Edits to a minibinder against a glutathione S-transferase-related transmembrane protein

The target is a glutathione S-transferase-related transmembrane protein from Bacillales, or possibly one domain of it.

Target sequence: MGNNLNQSFEITRVFNSPRELVFKAWTELEHFAKWWGPKGSTLEVVKMDAQSGGTLLGFQTSPDGNLVMWRKFEYQEVVDPEKVTYIQSFSDEQGNTIRAPFSTSWPLEILNIITFEDSKGKTVLKLKGYPMNASAEEQESYNGMAPKLQQDLEETFDKLADYLVFLS

Starting binder sequence: MSKRERSYRIISDIIIEALERYDGKDSPLAREIIDRLSKEPNSIDDLKYVERVLKKNPKGFSKEAKVAIYAPLLMAN

Predicted starting complex, target first:
């Protein structure tokens, strides 16, 4: 976490699974693709190399199957089983970073820091999000959308919780 | 206006602008959504309503409008 980042988003969730399993669900393609995204969306992962310097490229589809939004993660720090850090952005299908399709004021890149802490055999997961190199307008846009982002992540974490039950 | 209501207002305005730009404000489906979203205060129920209309009418909107509407509704981190 850098001193120059404006932390405008944080969410914590306890999962009833060991952190080694939760970490695998975040870092292995066959797992990540099964749960990531809010309810009603699905993710297809084209490639995933969840280690420092690696990349995820994938695309989301809408509930009716028609919308495709490409997403890219650029992994920064991955420390098994306790930390995953990546820069996330929208992308084209070749993995080139693009601005969000809905707004020119949405930050181009957002740093996500996820930590996995063991707590008596359960996992305390914390996710923090920081717009990177954001103008004042981009920061305001991110802050204004934070309640919706939190709702989306709560739905996403519900899917993860269900997936972890399935695996266990 | 709470921060949560402000967020829904912002998303509603994005959706209205997309419908007006790509589908025209006189399209019956576009008008239905624009009328709903123009009434404040906005809430998560408004966004769920838009999702339902889109799902019921998969061919009732341009591709461009659908992309601009679904992206903020299905944003994930």
């Amino acid at each position: 976490m850098g001193n120059n980042l404006n932390q405008s988003f944080e969410i914590t969730r306890v999962f009833n699974s060991p952190r080694e399993l939760v970490f695998k669900a975040w870092t292995e393609l066959e797992h990540f693709a099964k749960w990531w995204g809010p309810k009603g969306s699905t993710l297809e992962v084209v490639k995933m190399d969840a280690q420092s310097g690696g990349t995820l490229l994938g695309f989301q589809t809408s509930p009716d199957g028609n919308l495709v939004m490409w997403r890219k993660f650029e992994y920064q720090e991955v420390v098994d089983p306790e930390k995953v850090t990546y820069i996330q952005s929208f992308s084209d299908e070749q993995g080139n970073t693009i601005r969000a399709p809905f707004s020119t004021s949405w930050p181009l890149e957002i740093l996500n820091i996820i930590t996995f802490e063991d707590s008596k055999g359960k996992t305390v997961l914390k996710l923090k999000g920081y717009p990177m190199n954001a103008s004042a307008e981009e920061q305001e846009s991110y802050n204004g959308m934070a309640p919706k982002l939190q709702q989306d992540l709560e739905e996403t974490f519900d899917k993860l919780a269900d997936y972890l039950v399935f695996l266990s | 206006m709470s921060k949560r209501e402000r967020s829904y207002r912002i998303i509603s305005d994005i959706i209205i602008e997309a419908l007006e730009r790509y589908d025209g404000k006189d399209s019956p489906l576009a008008r239905e959504i624009i009328d709903r979203l123009s009434k404040e205060p906005n809430s998560i129920d408004d966004l769920k309503y838009v999702e339902r209309v889109l799902k019921k009418n998969p061919k009732g909107f341009s591709k461009e409008a659908k992309v601009a509407i679904y992206a903020p509704l299905l944003m994930a981190n």

All structures and binding outcomes here are predictions from modelled interfaces, not measurements.

Mutant 1. The edits are I10M, in helix 1, and N77Q, at the C-terminus. The starting binder has no reliable placement, so neither old residue has known partners. With both edits, the binder is predicted to grip the target better, and it becomes the incumbent. Met10 rests on the target's Ser141 and Gly144. Gln77 lies against the target's Leu149 and Leu153 and hydrogen-bonds to Gln88, with backbone bonds to Tyr86 and Asn112. Either edit could be supplying an anchor.

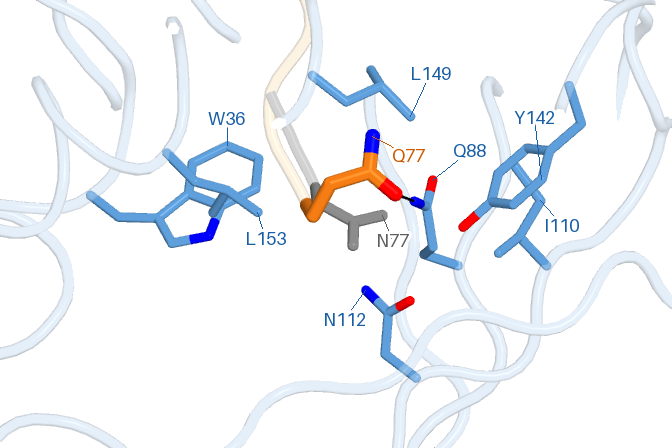
N77Q, with the old side chain gray, the new one orange and target residues, including Gln88, Asn112 and Leu149, blue. Only one of the repeated predictions is pictured each time, with dashes for its possible hydrogen bonds; the description keeps to bonds found in a majority of the models.

Mutant 2. V67A and P72D change helix 4, where Val67 touches the target's Leu67 and Pro101, and Pro72 touches its Phe102. The model suggests that the pair leaves affinity far lower than before. The binder can no longer be placed with confidence. Trimming one nonpolar contact and putting a charge beside an aromatic ring are both plausible causes.

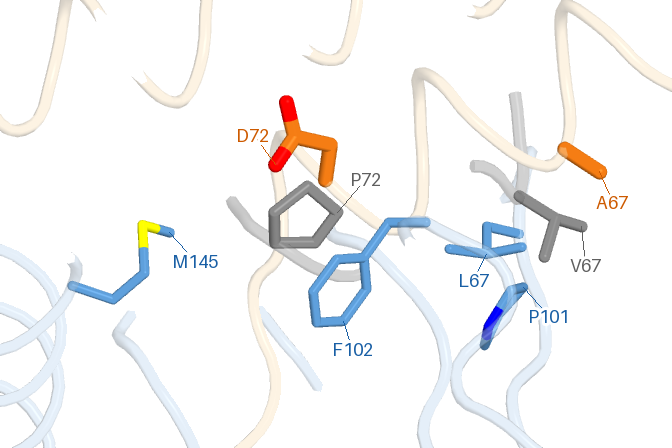
P72D and V67A with the target's Leu67, Pro101, Phe102 and Met145.

Mutant 3. A76Q and Q77N change the tail. Ala76 touches the target's Trp36 and makes a backbone hydrogen bond to its Arg71, while Gln77 sits as in mutant 1. With these edits, the predicted hold on the target tightens, and both are kept. Gln76 reaches the target's Trp36, Gly37, Pro38 and Asp152 and hydrogen-bonds to Thr156. The restored Asn77 hydrogen-bonds to the target's Asn112 and Tyr142 and, through backbone, to Gln88. Position 76 probably fills space that alanine leaves empty, though neither edit is tested alone.

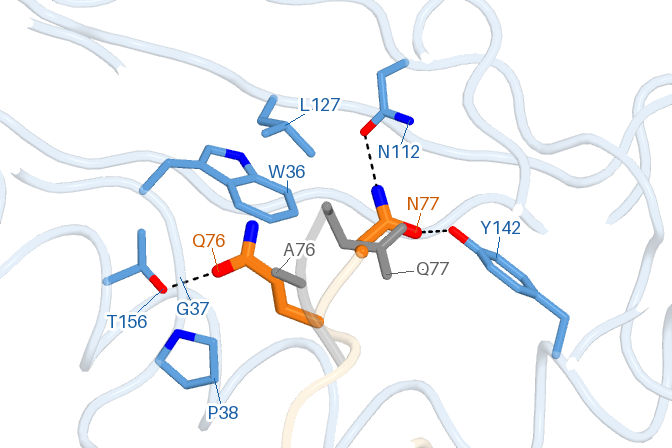
Q77N and A76Q with the target's Trp36, Pro38, Asn112, Tyr142 and Thr156.

Mutant 4. I44T changes a helix 3 residue that touches the target's Gln151. Adding it to the binder should make binding much weaker. Thr44 has no lasting partner, and the binder's Leu47 and Arg4 lose the target's Lys148 and Pro147, respectively. These peripheral losses hardly explain so large a drop; isoleucine may also support the binder's own helix packing.

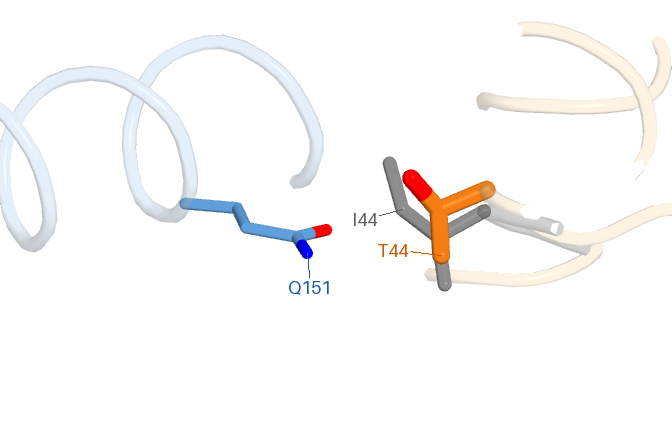
I44T with the target's Gln151.

Mutant 5. Here L74V and N77D are examined. Leu74, ending helix 4, touches the target's Ser41 and Ser62 and makes a backbone hydrogen bond to Gln60, while Asn77 bonds to the target's Gln88, Asn112 and Tyr142. Predicted binding is greatly diminished, and no dependable pose remains. Aspartate lacks asparagine's side-chain hydrogen-bond donor and adds charge among nonpolar neighbours, while beta-branched valine suits a helix less well. Either could be responsible.

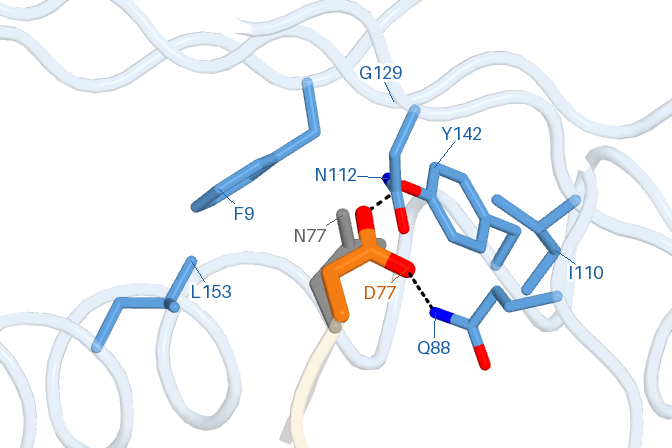
N77D with the target's Phe9, Gln88, Asn112 and Tyr142.

Mutant 6. M10T replaces the methionine lying along the target's Ser141, Gly144 and Met145, and L74F replaces the leucine beside its Ser41, Gln60 and Ser62. According to the prediction, this variant binds far worse than the incumbent. Thr10 finds no consistent partner. Phe74 spreads over the target's Gln60, Ser62, Leu67, Met69 and Phe90, but the binder shifts, and helix 1 loses contact with the target's Pro147 and Gln151. The ring may displace the binder, or threonine may be too short to steady helix 1.

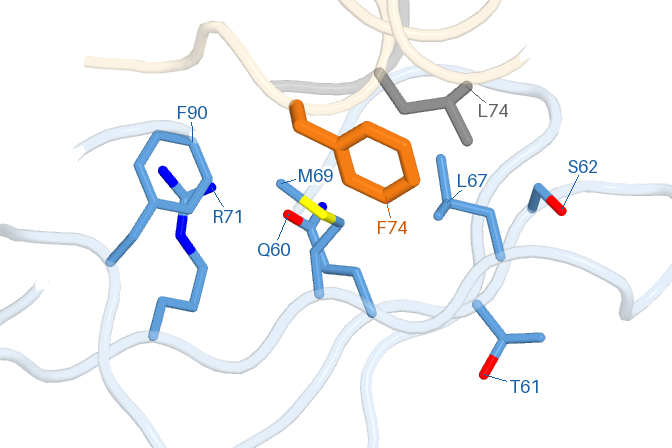
L74F with the target's Gln60, Ser62, Leu67, Met69 and Phe90.

Mutant 7. P72L replaces the helix 4 proline that touches the target's Phe102. With this edit, the binder is predicted to grip the target better, and the mutant becomes the incumbent. Leu72 keeps the target's Phe102 and also reaches Met145. Elsewhere, the binder's Ser7 hydrogen-bonds to the backbone of the target's Gly144, and its Lys63 and Lys66 meet the target's Leu67, although contacts with Ser141 and Gln151 lapse. Leucine likely suits this greasy patch, and it restores a backbone NH that may regularize the helix.

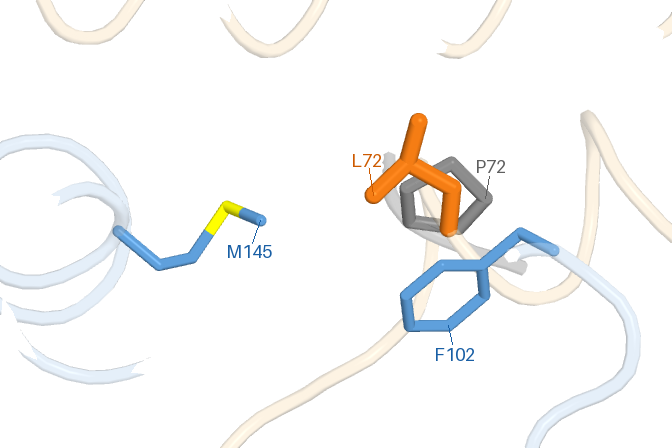
P72L with the target's Phe102 and Met145.

Mutant 8. The edits are L74D and N77S. Leu74 has a backbone hydrogen bond to the target's Gln60, and Asn77 touches the target's Phe9 and bonds to Asn112 and Tyr142. The model suggests that these edits leave affinity far lower than before. Asp74 hydrogen-bonds to the target's Ser41 and Gln60, but Ser77 makes only a backbone bond to Gln88, and the binder's Gln76 loses its backbone bonds. Serine is probably too short to replace asparagine, and the new bonds at 74 may not repay the cost of shielding a charge from water.

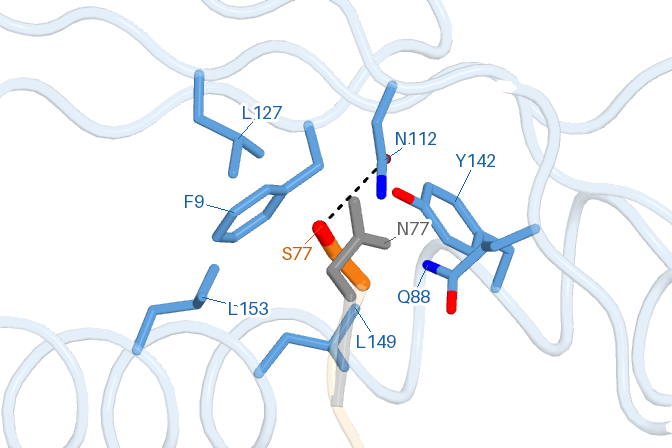
N77S with the target's Phe9, Gln88, Asn112 and Tyr142.

Mutant 9. V67L and L72Y change the valine against the target's Leu67 and Pro101 and the leucine against its Phe102 and Met145. With the pair, the predicted hold loosens sharply. The binder's new Leu67 keeps only the target's Pro101. Tyr72 retains both partners and adds the target's Lys148, while the binder's Met10 loses the target's Met145. Larger side chains may crowd this face, though the two effects cannot be separated.

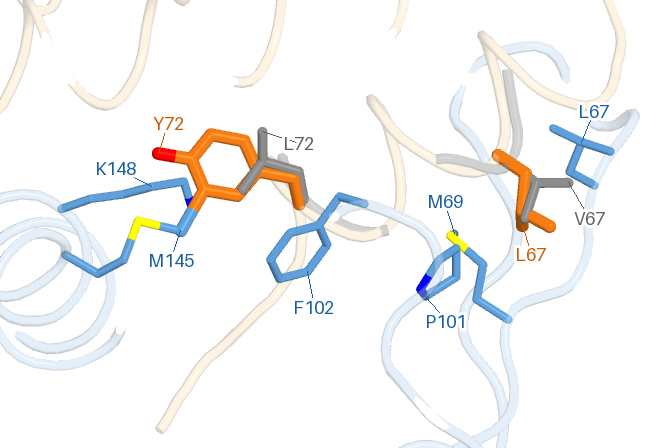
L72Y and V67L with the target's Leu67, Pro101, Phe102, Met145 and Lys148.

Mutant 10. I14A, E51L and M75L come together. Ile14 touches the target's Phe102, Glu51 its Pro63, and Met75 its Phe90, Phe102, Trp106 and Met145. Adding these edits should make little difference to binding, so the incumbent stays. Ala14 only grazes the target's Phe102, Leu51 keeps Pro63, and Leu75 holds the aromatic cluster while trading Met145 for Leu149. That pocket seems to accept either nonpolar side chain, although gains and losses could be cancelling.

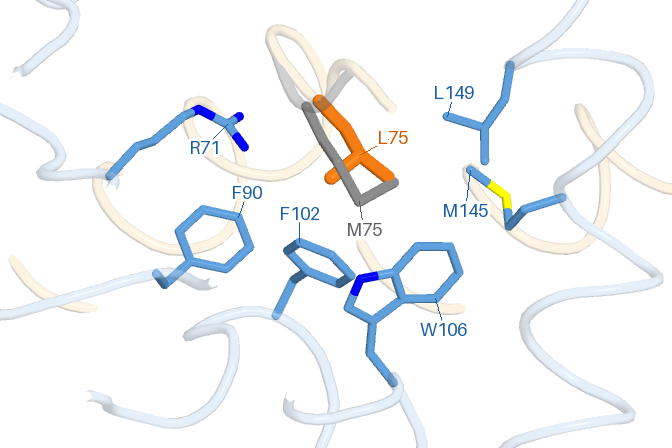
M75L with the target's Phe90, Phe102, Trp106, Met145 and Leu149.

Mutant 11. Here L72M and N77W are examined. Leu72 touches the target's Phe102 and Met145, and Asn77 bonds to its Asn112 and Tyr142. Computed binding is greatly diminished. Met72 keeps only the target's Phe102. Trp77 lies among the target's Trp36, Leu127, Leu149, Asp152 and Leu153, but gives up the bonds to Asn112 and Tyr142. Extra nonpolar surface may be a poor substitute for those bonds, though L72M could share the blame.

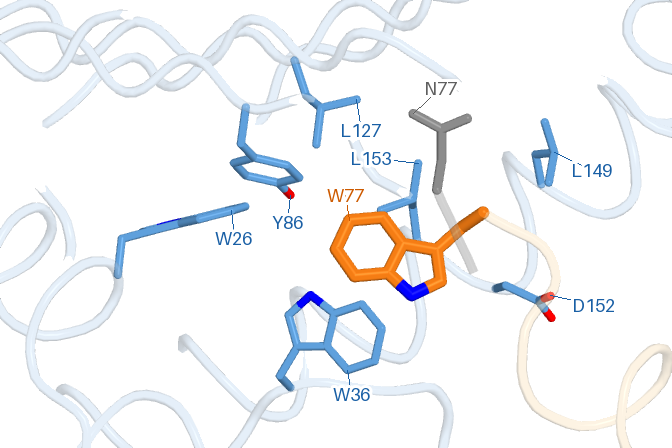
N77W with the target's Trp36, Leu127, Leu149, Asp152 and Leu153.

Mutant 12. R4Y and K66L change an arginine that brushes the target's Pro147 and Gln151 and a lysine resting on its Leu67. According to the prediction, this variant binds about as well as the incumbent, which is retained. Tyr4 settles more fully on the same two target residues, and Leu66 keeps the lysine's partner. These look like rim positions, where extra nonpolar surface earns little.

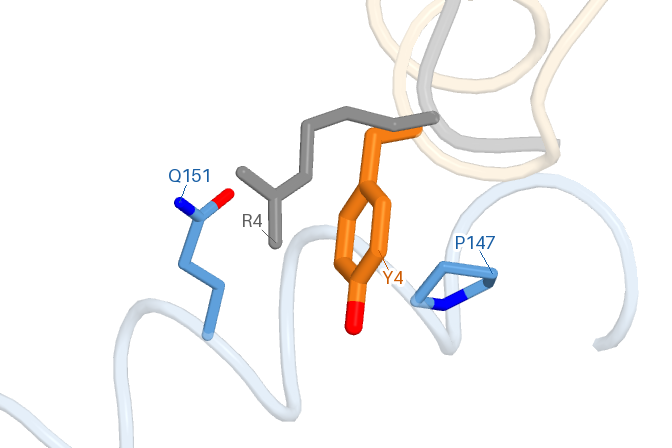
R4Y with the target's Pro147 and Gln151.

Mutant 13. S7M replaces the helix 1 serine that touches the target's Pro147 and hydrogen-bonds to the backbone of Gly144. With this edit, the modelled grip is about the same, and serine stays. Met7 lies against the target's Met145, Pro147 and Lys148. The wider contact probably just offsets the lost hydrogen bond.

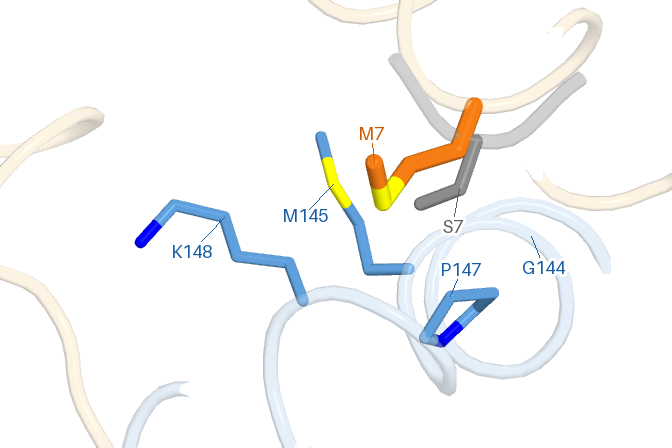
S7M with the target's Gly144, Met145, Pro147 and Lys148.

Mutant 14. The edits are A71S, M75L and Q76L. Ala71 touches the target's Met69, Phe90 and Pro101, and Met75 occupies the aromatic pocket. Gln76 lies by the target's Trp36, Gly37, Pro38 and Leu153 and bonds to Arg71, Gln88 and Thr156. The model suggests that the three edits leave affinity higher than before, and all are carried forward. Ser71 keeps alanine's partners, and Leu75 adds the target's Leu149. Leu76 gives up the bonds to the target's Thr156 and Arg71 but keeps its surroundings and adds Asp152. The binder's Leu74 and Asn77 gain backbone bonds to the target's Arg71 and Gln88, respectively. A better nonpolar fit may seat the whole tail, but no edit is isolated.

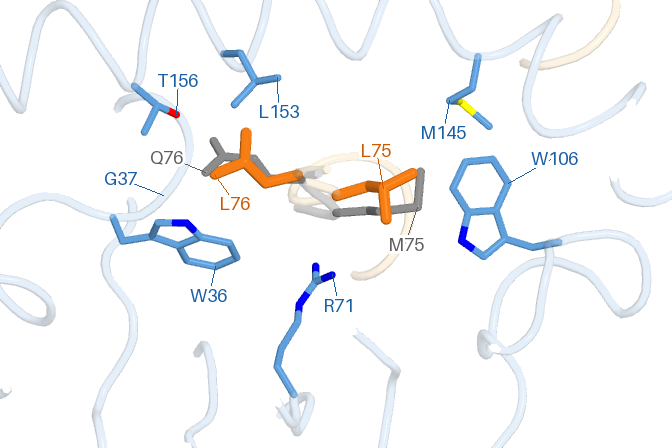
Q76L and M75L with the target's Trp36, Trp106, Met145, Leu153 and Thr156.

Mutant 15. L74S replaces the leucine that leans on the target's Gln60 and makes backbone hydrogen bonds to Gln60 and Arg71. With this edit, the predicted hold loosens, and leucine is kept. Ser74 only skims those target residues and others nearby, and neither bond persists at this position. Leucine's size and shape probably help position the backbone for them.

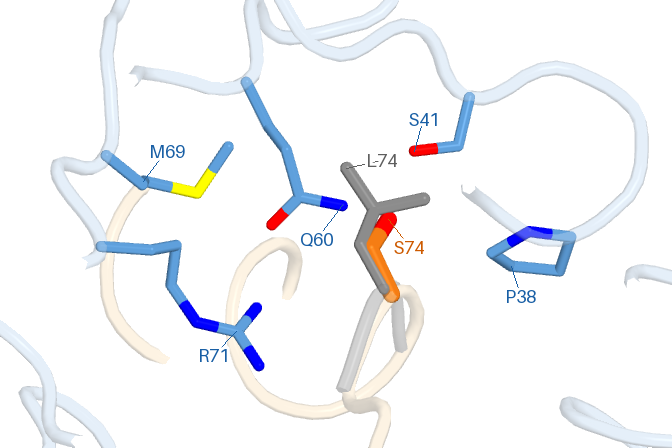
L74S with the target's Pro38, Ser41, Gln60, Met69 and Arg71.

The best design is mutant 14, which differs from the start by I10M, A71S, P72L, M75L and A76L. It is predicted to bind far better than the start, with a confidently modelled interface.

Final binder sequence: MSKRERSYRMISDIIIEALERYDGKDSPLAREIIDRLSKEPNSIDDLKYVERVLKKNPKGFSKEAKVAIYSLLLLLN

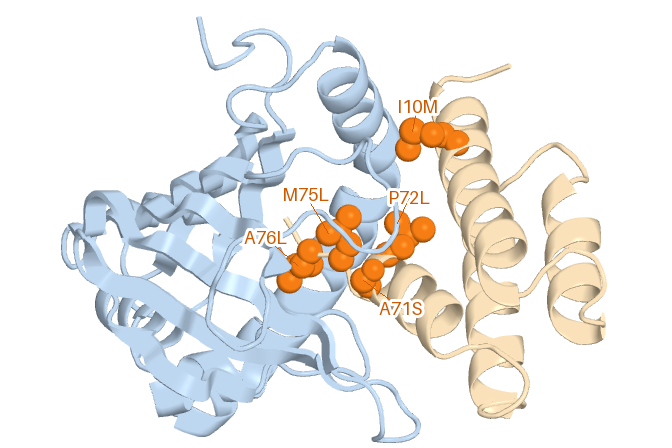
The final complex, with the target pale blue, the binder pale orange and side chains that differ from the start as orange spheres.

For this target, the predictions favor an interface carried by helix 4 and the tail, with medium-sized nonpolar side chains leading to a polar tip. Leucine suits binder position 72 against the target's Phe102 and Met145, position 74 beside Gln60, position 75 among Phe90, Phe102 and Trp106, and position 76 by Trp36 and Leu153. Methionine also appears acceptable at 75. Position 77 favors a neutral amide, with asparagine bonding to the target's Asn112 and Tyr142.

In support, the predictions favor methionine at binder position 10 against the target's Gly144 and Met145, isoleucine at 44, valine at 67 and a small residue at 71. Positions 4, 7, 14, 51 and 66 appear more forgiving.

The clearest things to avoid, each tested alone, are threonine at 44, proline at 72 and serine at 74. The predictions also disfavor aspartate or aromatic rings at 72, 74 and 77, serine at 77, threonine at 10 and resizing Val67, though these appear only alongside other edits.